The target is a sigma-70 family RNA polymerase sigma factor from Streptomycetaceae, a type of protein that directs bacterial RNA polymerase to promoters.

Target sequence: MSPPEQQSSVERFEDLYRAHARKVLASAATVSLEFAGDATQHAFEEAWKRMSRPGGPPVDNWAGWLRRTAIRRVVEECRQAERGSPLEGVDPPATGLLSEDWAVIRQSFKGTLQQIAALPDRQRQALGLCFLAGFTTQETAEIMEVTVSTVRNLVSQARRSLHQTDGEGRP

The starting design is an 80-residue minibinder: MKLIDLLKKVEGDSEKIAKAAQKIVDILLENPNYPKEEVLEVIEYLKKKEKEAEEEGNPEAVDDFFMLRELIKMILKAMP

Predicted starting complex, target first:
Amino acid sequence: MSPPEQQSSVERFEDLYRAHARKVLASAATVSLEFAGDATQHAFEEAWKRMSRPGGPPVDNWAGWLRRTAIRRVVEECRQAERGSPLEGVDPPATGLLSEDWAVIRQSFKGTLQQIAALPDRQRQALGLCFLAGFTTQETAEIMEVTVSTVRNLVSQARRSLHQTDGEGRP
Amino acid sequence: MKLIDLLKKVEGDSEKIAKAAQKIVDILLENPNYPKEEVLEVIEYLKKKEKEAEEEGNPEAVDDFFMLRELIKMILKAMP
């Protein structure tokens, strides 16, 4: 009997991409449609580096790891854009996706993300980090470079914006 | 073990309940064919906890339970 199949790093990466790319993109797009593609590419580049090099602890939950990596990157890109940095960067190298494929992916998840997409940028950033990526309030504050109190205020503001008044919530 | 059991294990501690609900979000994002009845149970439980947190004067828990409930509802709507 042959030993158990040992996938090459390329095969393992392709499996990882196929399994997670759509969900990671959707999560990142909750924060920013503009930066979600770049942030998703960044997360998979980091995953490739991690998979290609021996050493370091293994990743127990790639889905969570990828979401955290992508959402952190989206927030970093949003902060750079707020300082007036140029937004006309080079598109990431195509990894088998054409610009039409990205449009279809964004369209497929738009309806699910629409309520969050209507929020102000900082509210979306706080929600993405806290509830999609699962960072603590303190970690979220560090990533956003704001106070914990500001993160709590942003979450409270988002709640009020998303609240549906149906008469049940009144005393 | 049902999803609701993850929440009931930590009943009485709003921060732990919110953390368990976040794990449920992770599970649902990775498992698009999860039974919808279990997801609905979670939504109703979090709605109850939101009401309890409001009555106790715990606005951070109200915010967290509302946001997690709404996120889970959005995921449910996207399920096949």
């Amino acid at each position: 009997m042959s030993p158990p199949e040992q996938q090459s790093s390329v095969e393992r990466f392709e499996d990882l991409y196929r399994a997670h790319a759509r969900k990671v993109l959707a999560s990142a797009a909750t924060v920013s449609l503009e930066f979600a593609g770049d942030a998703t590419q960044h997360a998979f580049e980091e995953a490739w580096k991690r998979m290609s090099r021996p050493g370091g602890p293994p990743v127990d939950n790639w889905a969570g790891w990828l979401r955290r990596t992508a959402i952190r990157r989206v927030v970093e890109e949003c902060r750079q854009a707020e300082r007036g940095s140029p937004l006309e960067g080079v598109d990431p190298p195509a990894t088998g996706l054409l610009s039409e494929d990205w449009a279809v992916i964004r369209q497929s998840f738009k309806g699910t993300l629409q309520q969050i997409a209507a929020l102000p940028d900082r509210q979306r950033q706080a929600l993405g980090l806290c509830f999609l990526a699962g960072f603590t309030t303190q970690e979220t504050a560090e990533i956003m470079e704001v106070t914990v109190s500001t993160v709590r205020n942003l979450v409270s503001q988002a709640r009020r914006s998303l609240h549906q008044t149906d008469g049940e919530g009144r005393p | 073990m049902k999803l609701i059991d993850l929440l009931k294990k930590v009943e009485g501690d709003s921060e732990k309940i919110a953390k368990a609900a976040q794990k449920i979000v992770d599970i649902l994002l990775e498992n698009p064919n999860y039974p919808k009845e279990e997801v609905l149970e979670v939504i109703e439980y979090l709605k109850k906890k939101e009401k309890e947190a409001e009555e106790e004067g715990n606005p951070e828990a109200v915010d967290d339970f509302f946001m997690l409930r709404e996120l889970i509802k959005m995921i449910l709507k996207a399920m096949p």

The site is mostly helical. It includes a hydrophobic patch formed by the target's Ile116, Leu127, Phe131, Leu132 and Leu162, along with Thr112 and the basic residues Arg67, Arg152 and Arg159. The binder meets it with its second and fourth helices. All structures and binding effects described here are computed, and none has been measured. Each design is compared with the incumbent, the best design up to that point.

## Design 1: positions 22 and 60

With tyrosine in place of Gln22 and glutamine in place of Glu60, predicted affinity falls sharply. In the incumbent, Gln22 hydrogen bonds to the backbone of the target's Phe131, while Glu60 rests against the target's Arg152 and makes a backbone hydrogen bond to it. The variant has no reliable pose, and either the added ring or the lost charge could be responsible.

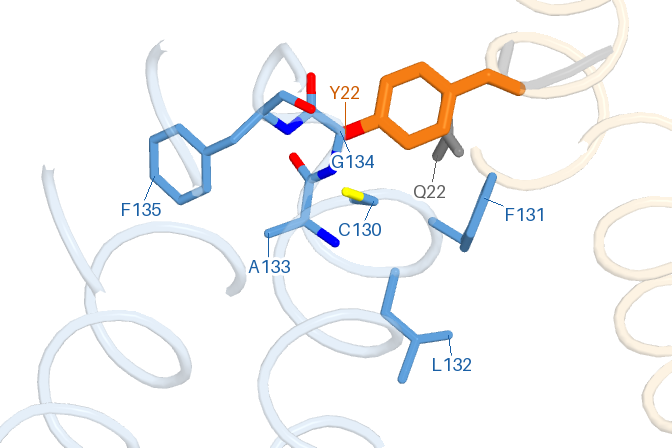
Tyrosine in place of Gln22, overlaid on the incumbent's pose near the target's Phe131 and Gly134, with the old side chain gray, the new one orange and target residues blue. In every panel, a dashed line is a polar contact in that particular model; the discussion ignores those that don't recur across predictions.

## Design 2: position 25

Phenylalanine in place of Val25 is predicted to impair binding. The valine only grazes the target's Phe131. There may be too little room for a ring, but the variant's placement is too uncertain to show a clash.

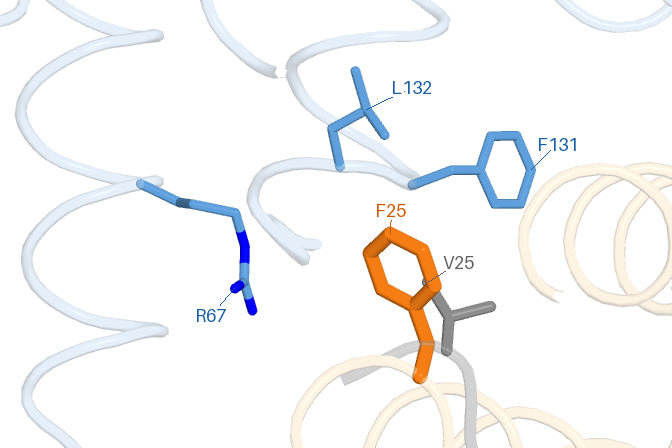
Phenylalanine in place of Val25, with the target's Arg67, Phe131 and Leu132.

## Design 3: positions 47 and 64

Tyrosine in place of Lys47, together with valine in place of Asp64, gives a much poorer predicted binder. Lys47, on the third helix, hardly reaches the target, whereas Asp64 lies against the target's Phe131 and forms a salt bridge with Arg152. Losing that bridge is the likelier cause, though the edits are not separated and no dependable pose emerges.

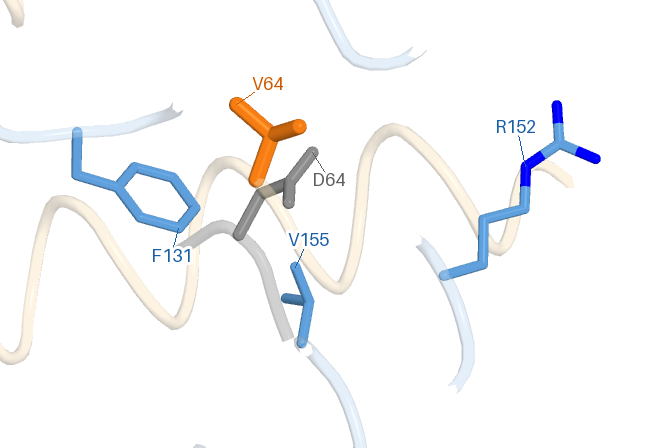
Valine in place of Asp64, with the target's Phe131, Arg152 and Val155.

## Design 4: positions 60 and 66

The design with asparagine in place of Glu60 and leucine in place of Phe66 comes out far behind in the prediction. The incumbent's Phe66 lies across the target's Arg159, Leu162 and His163. Leucine offers less flat surface and asparagine removes a charge beside Arg152, but with the pose unresolved, neither can be singled out.

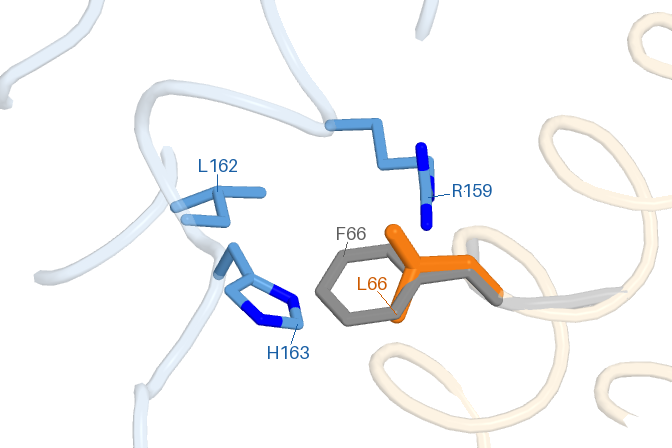
Leucine in place of Phe66, overlaid on the incumbent's pose by the target's Arg159, Leu162 and His163.

## Design 5: position 60

Lysine in place of Glu60 is predicted to destabilize the complex severely. The model no longer settles on a binding arrangement. Repulsion is a plausible contributor, since a positive side chain replaces a negative one next to the target's Arg152.

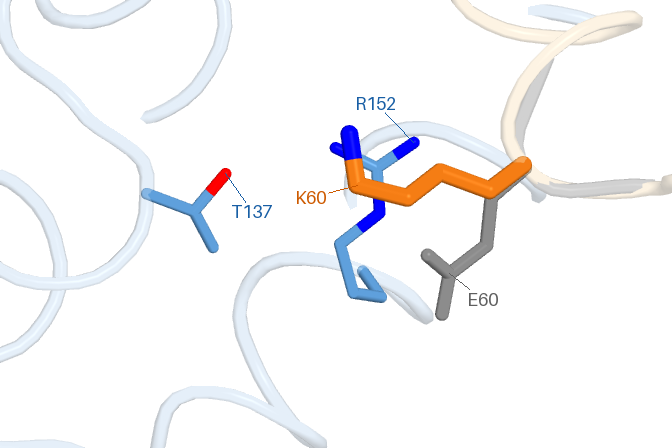
Lysine in place of Glu60, overlaid on the incumbent's pose near the target's Thr137 and Arg152.

## Design 6: positions 29 and 67

Predicted affinity falls steeply with glutamine in place of Leu29 and aspartate in place of Met67. The binder's Leu29 leans on the target's Arg67, while its Met67 nestles among Leu127, Phe131, Arg159 and Leu162. Burying a carboxylate in such oily surroundings is usually costly, so the aspartate is the main suspect, although the edits come together and yield no trustworthy pose.

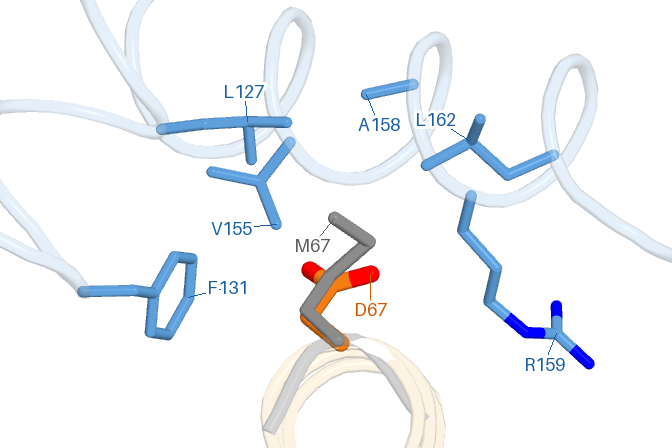
Aspartate in place of Met67, overlaid on the incumbent's pose among the target's Leu127, Phe131, Arg159 and Leu162.

## Design 7: position 78

Threonine in place of Ala78 makes a poorer predicted binder. The alanine sits against the target's Thr112. A branched side chain may crowd that spot or suit the helix less well, but the variant cannot be placed firmly enough to tell.

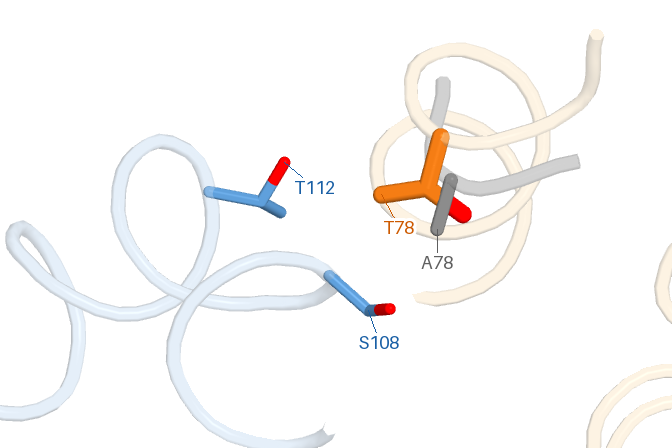
Threonine in place of Ala78, with the target's Ser108 and Thr112.

## Design 8: positions 63 and 74

Glutamate in place of Asp63, paired with tyrosine in place of Met74, is predicted to impair binding greatly. Asp63 touches the target's Val155 and Ser156 and forms a salt bridge with Arg159, while Met74 contacts Gln115 and Ile116. The charge is preserved, so the longer acid or the stiffer ring may be a poor fit. No clear pose is available to decide between them.

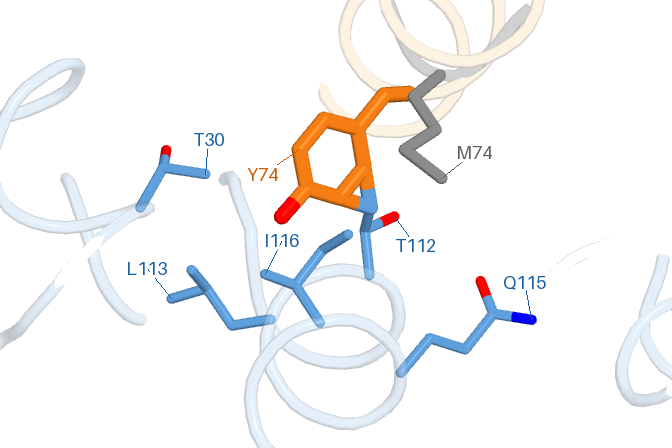
Tyrosine in place of Met74, with the target's Thr112, Leu113, Gln115 and Ile116.

## Design 9: position 63

With arginine in place of Asp63, the design comes out far behind in the prediction. Its pose is uncertain, but the edit trades a salt bridge partner of the target's Arg159 for a bulky like charge. Both replacements tried here are longer than aspartate, so size may matter as well.

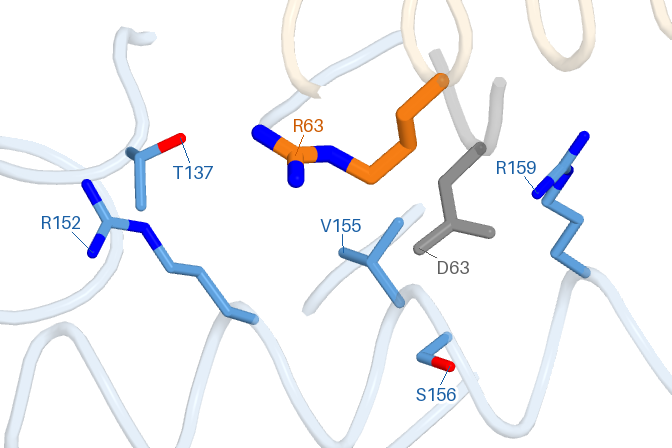
Arginine in place of Asp63, with the target's Arg152, Val155, Ser156 and Arg159.

## Design 10: position 29

Valine in place of Leu29 leaves predicted affinity about the same. It keeps the contact with the target's Arg67 and adds one with Lys23, which suggests that leucine's exact shape is unimportant. The incumbent stays.

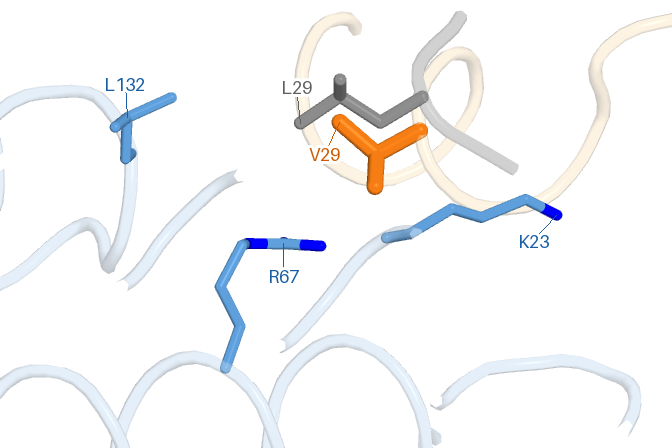
Valine in place of Leu29, with the target's Lys23, Arg67 and Leu132.

## Design 11: position 60

Leucine in place of Glu60 gives a far poorer predicted binder, without a credible pose. Leucine is uncharged, so repulsion from the target's Arg152 cannot account for every loss at this position. The starting design may depend on having an acid there, although its modelled contacts show no salt bridge from Glu60.

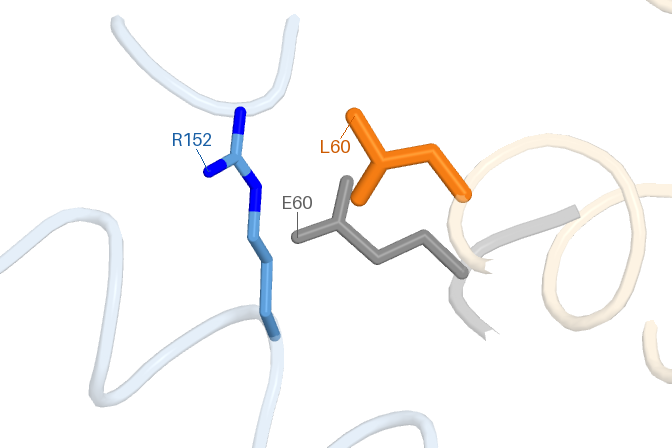
Leucine in place of Glu60, beside the target's Arg152.

## Design 12: positions 29 and 77

With phenylalanine in place of Leu29 and glutamate in place of Lys77, predicted affinity rises sharply. Phe29 lies on the target's Arg67, as leucine did. Lys77 had no stable partner, but Glu77 hydrogen bonds to both the side chain and the backbone of the target's Thr112. Nearby, the binder's Met74 shifts from Ile116 to Leu113. The new bonds are an appealing explanation, though neither edit is tested alone. Both carry forward in the new incumbent.

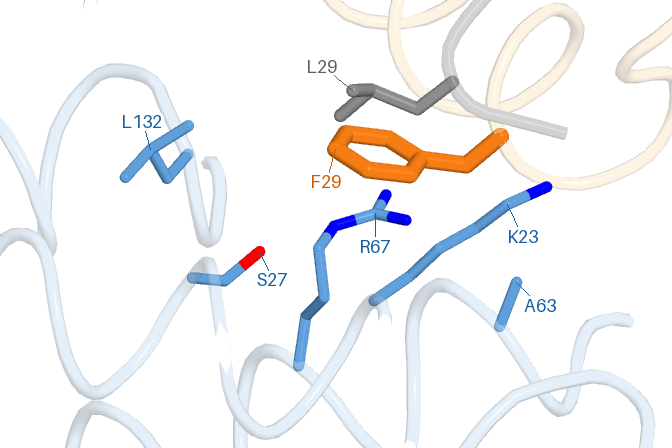
Phenylalanine in place of Leu29, with the target's Lys23, Ser27, Arg67 and Leu132.

## Design 13: positions 66 and 68

Tyrosine in place of both Phe66 and Leu68 is predicted to stabilize the complex. Tyr66 retains the ring contacts with the target's Arg159, Leu162 and His163 and adds a hydrogen bond to the His163 backbone. Tyr68 takes over leucine's contact with Phe131, now pairing two aromatics. Either could help, and both are kept.

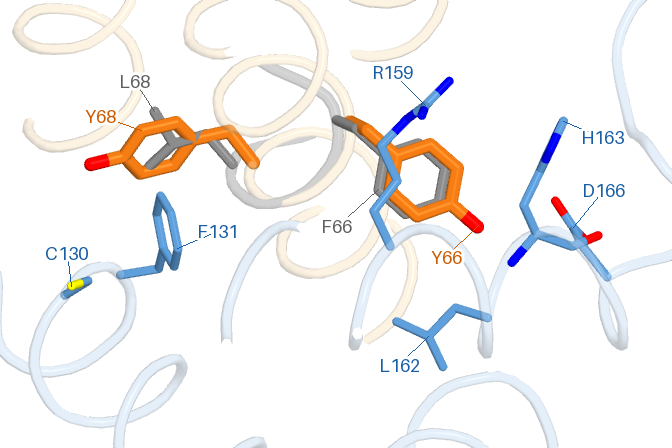
Tyrosines in place of Phe66 and Leu68, with the target's Phe131, Arg159, Leu162 and His163.

## Design 14: position 70

Isoleucine in place of Glu70 is predicted to improve binding. The glutamate sat close to the target's Asp166, a like charge. Isoleucine only brushes Thr112, Ile116, Leu162 and Asp166, so the gain probably owes more to relieved repulsion than to new packing. This design becomes the incumbent.

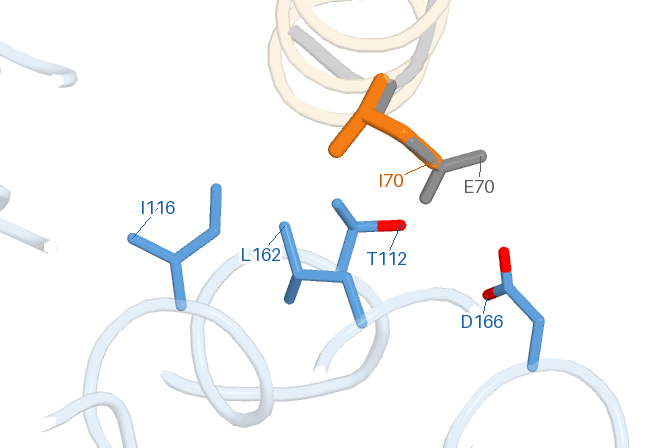
Isoleucine in place of Glu70, with the target's Thr112, Ile116, Leu162 and Asp166.

## Design 15: positions 60 and 71

Alanine in place of Glu60, with methionine in place of Leu71, comes out roughly level in the prediction. Ala60 gives up the contacts with the target's Arg152, while Met71 keeps Phe131 and Leu132 and also reaches Ile116 and Leu127. The binder's Gln22 swaps its hydrogen bond to the Phe131 backbone for bonds to Leu132 and Gly134, and Tyr68 gains one to the Cys130 backbone.

Glu60 is therefore not indispensable. Methionine may compensate, alanine may be a gentler replacement, or the improved interface may simply need the acid less. Neither edit is kept.

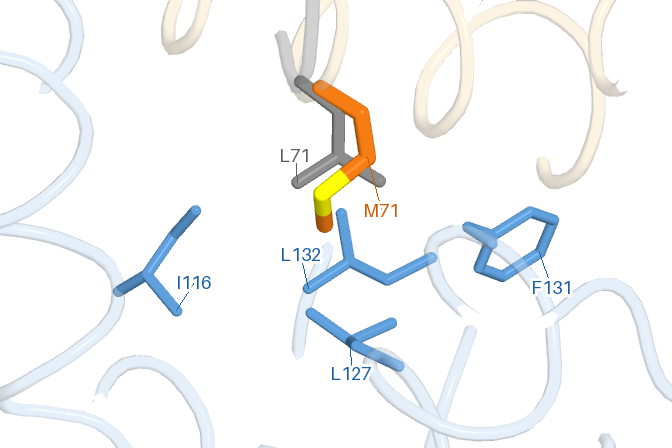
Methionine in place of Leu71, with the target's Ile116, Leu127, Phe131 and Leu132.

## Design 16: positions 26 and 29

Predicted affinity hardly moves with valine in place of Asp26 and glutamine in place of Phe29. The salt bridge from Asp26 to the target's Arg67 disappears, leaving Val26 in faint contact with Asn61. Phe29 by now touches Ser27, Arg67 and Leu132, of which Gln29 retains only Arg67. This edge seems forgiving, which also points toward position 77 as the source of the gain in design 12. The incumbent stands.

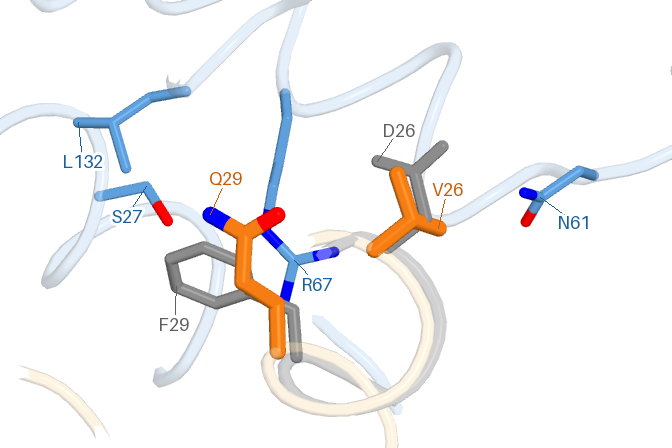
Glutamine in place of Phe29 and valine in place of Asp26, with the target's Ser27, Asn61, Arg67 and Leu132.

## Design 17: position 77

Glutamine in place of Glu77 makes an about equally good predicted binder. It preserves both hydrogen bonds to the target's Thr112, and the binder's Tyr66 picks up one to the Leu162 backbone. Hydrogen bonding appears to matter more than negative charge at position 77. The incumbent keeps its glutamate.

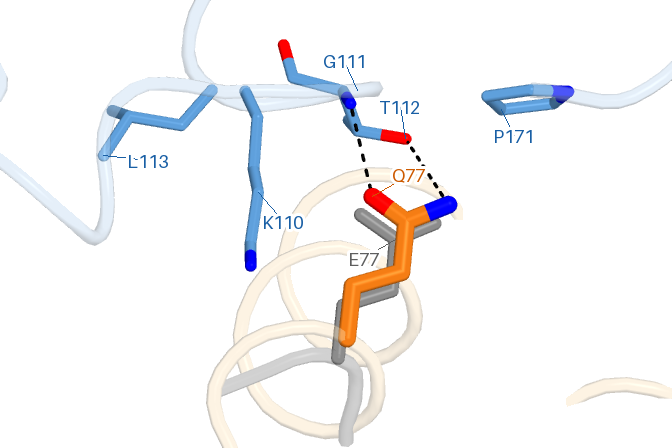
Glutamine in place of Glu77, with the target's Lys110, Gly111, Thr112 and Leu113.

## Design 18: position 66

Tryptophan in place of Tyr66 is predicted to destabilize the complex substantially. It still covers the target's Arg159, Leu162 and His163, but loses the incumbent's hydrogen bonds to the His163 backbone and to Asp166. The binder's Val62 also parts from Arg159, and Met67 from Val155. New hydrogen bonds from Gln22 and Asp63 do not make up the difference. Since phenylalanine was workable without a hydroxyl, the larger ring probably disturbs the fit as well.

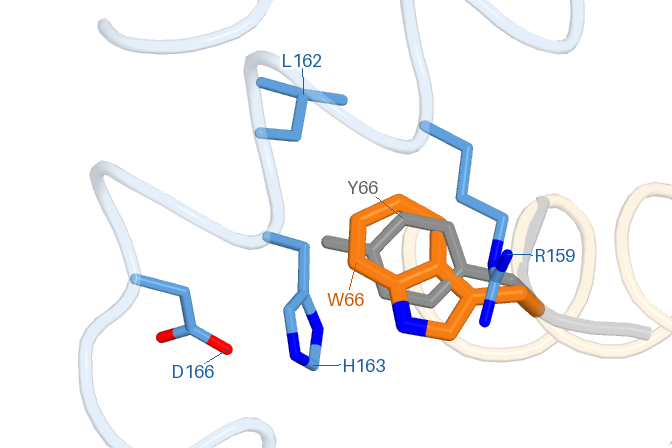
Tryptophan in place of Tyr66, with the target's Arg159, Leu162, His163 and Asp166.

## What the predictions favor

The best overall is design 14, a far better predicted binder than the start, with a confidently modelled interface. It carries Phe29, Tyr66, Tyr68, Ile70 and Glu77.

Final sequence: MKLIDLLKKVEGDSEKIAKAAQKIVDILFENPNYPKEEVLEVIEYLKKKEKEAEEEGNPEAVDDFYMYRILIKMILEAMP

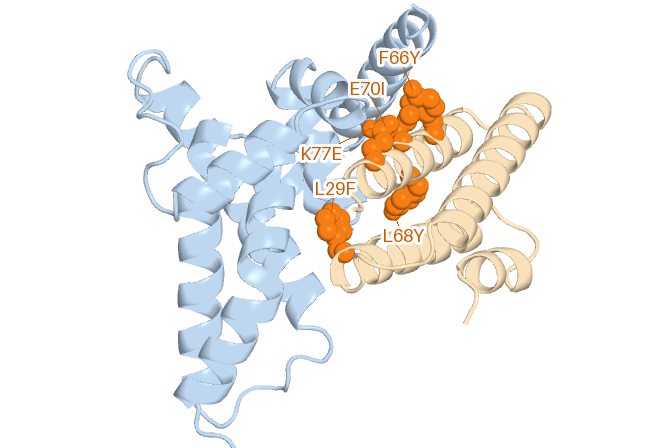
The whole final complex, with the target pale blue, the binder pale orange and the side chains that differ from the start as orange spheres.

The predictions favor an interface carried mainly by the binder's fourth helix. Hydrophobic side chains at positions 67, 68 and 71 cover the target's Phe131 and its neighbors, and Met74 lies against Thr112 and Leu113. Position 66 suits tyrosine, which offers a ring for Arg159, Leu162 and His163 and a hydroxyl for hydrogen bonding. Position 70 does better with an uncharged side chain such as isoleucine beside Asp166, and position 77 suits glutamate or glutamine bonding to Thr112.

Aspartates at 63 and 64 are worth keeping opposite the target's Arg152 and Arg159, and glutamate is the safest choice at 60, though alanine is tolerated alongside Met71. On the second helix, Gln22 bonds to the target's backbone, while positions 26 and 29 appear permissive.

The predictions argue against positive charge at 60 or 63, leucine at 60, an acid at 70 and tryptophan at 66. They also disfavor the bulkier residues tried at 25 and 78 and, on less direct evidence, a buried charge at 67.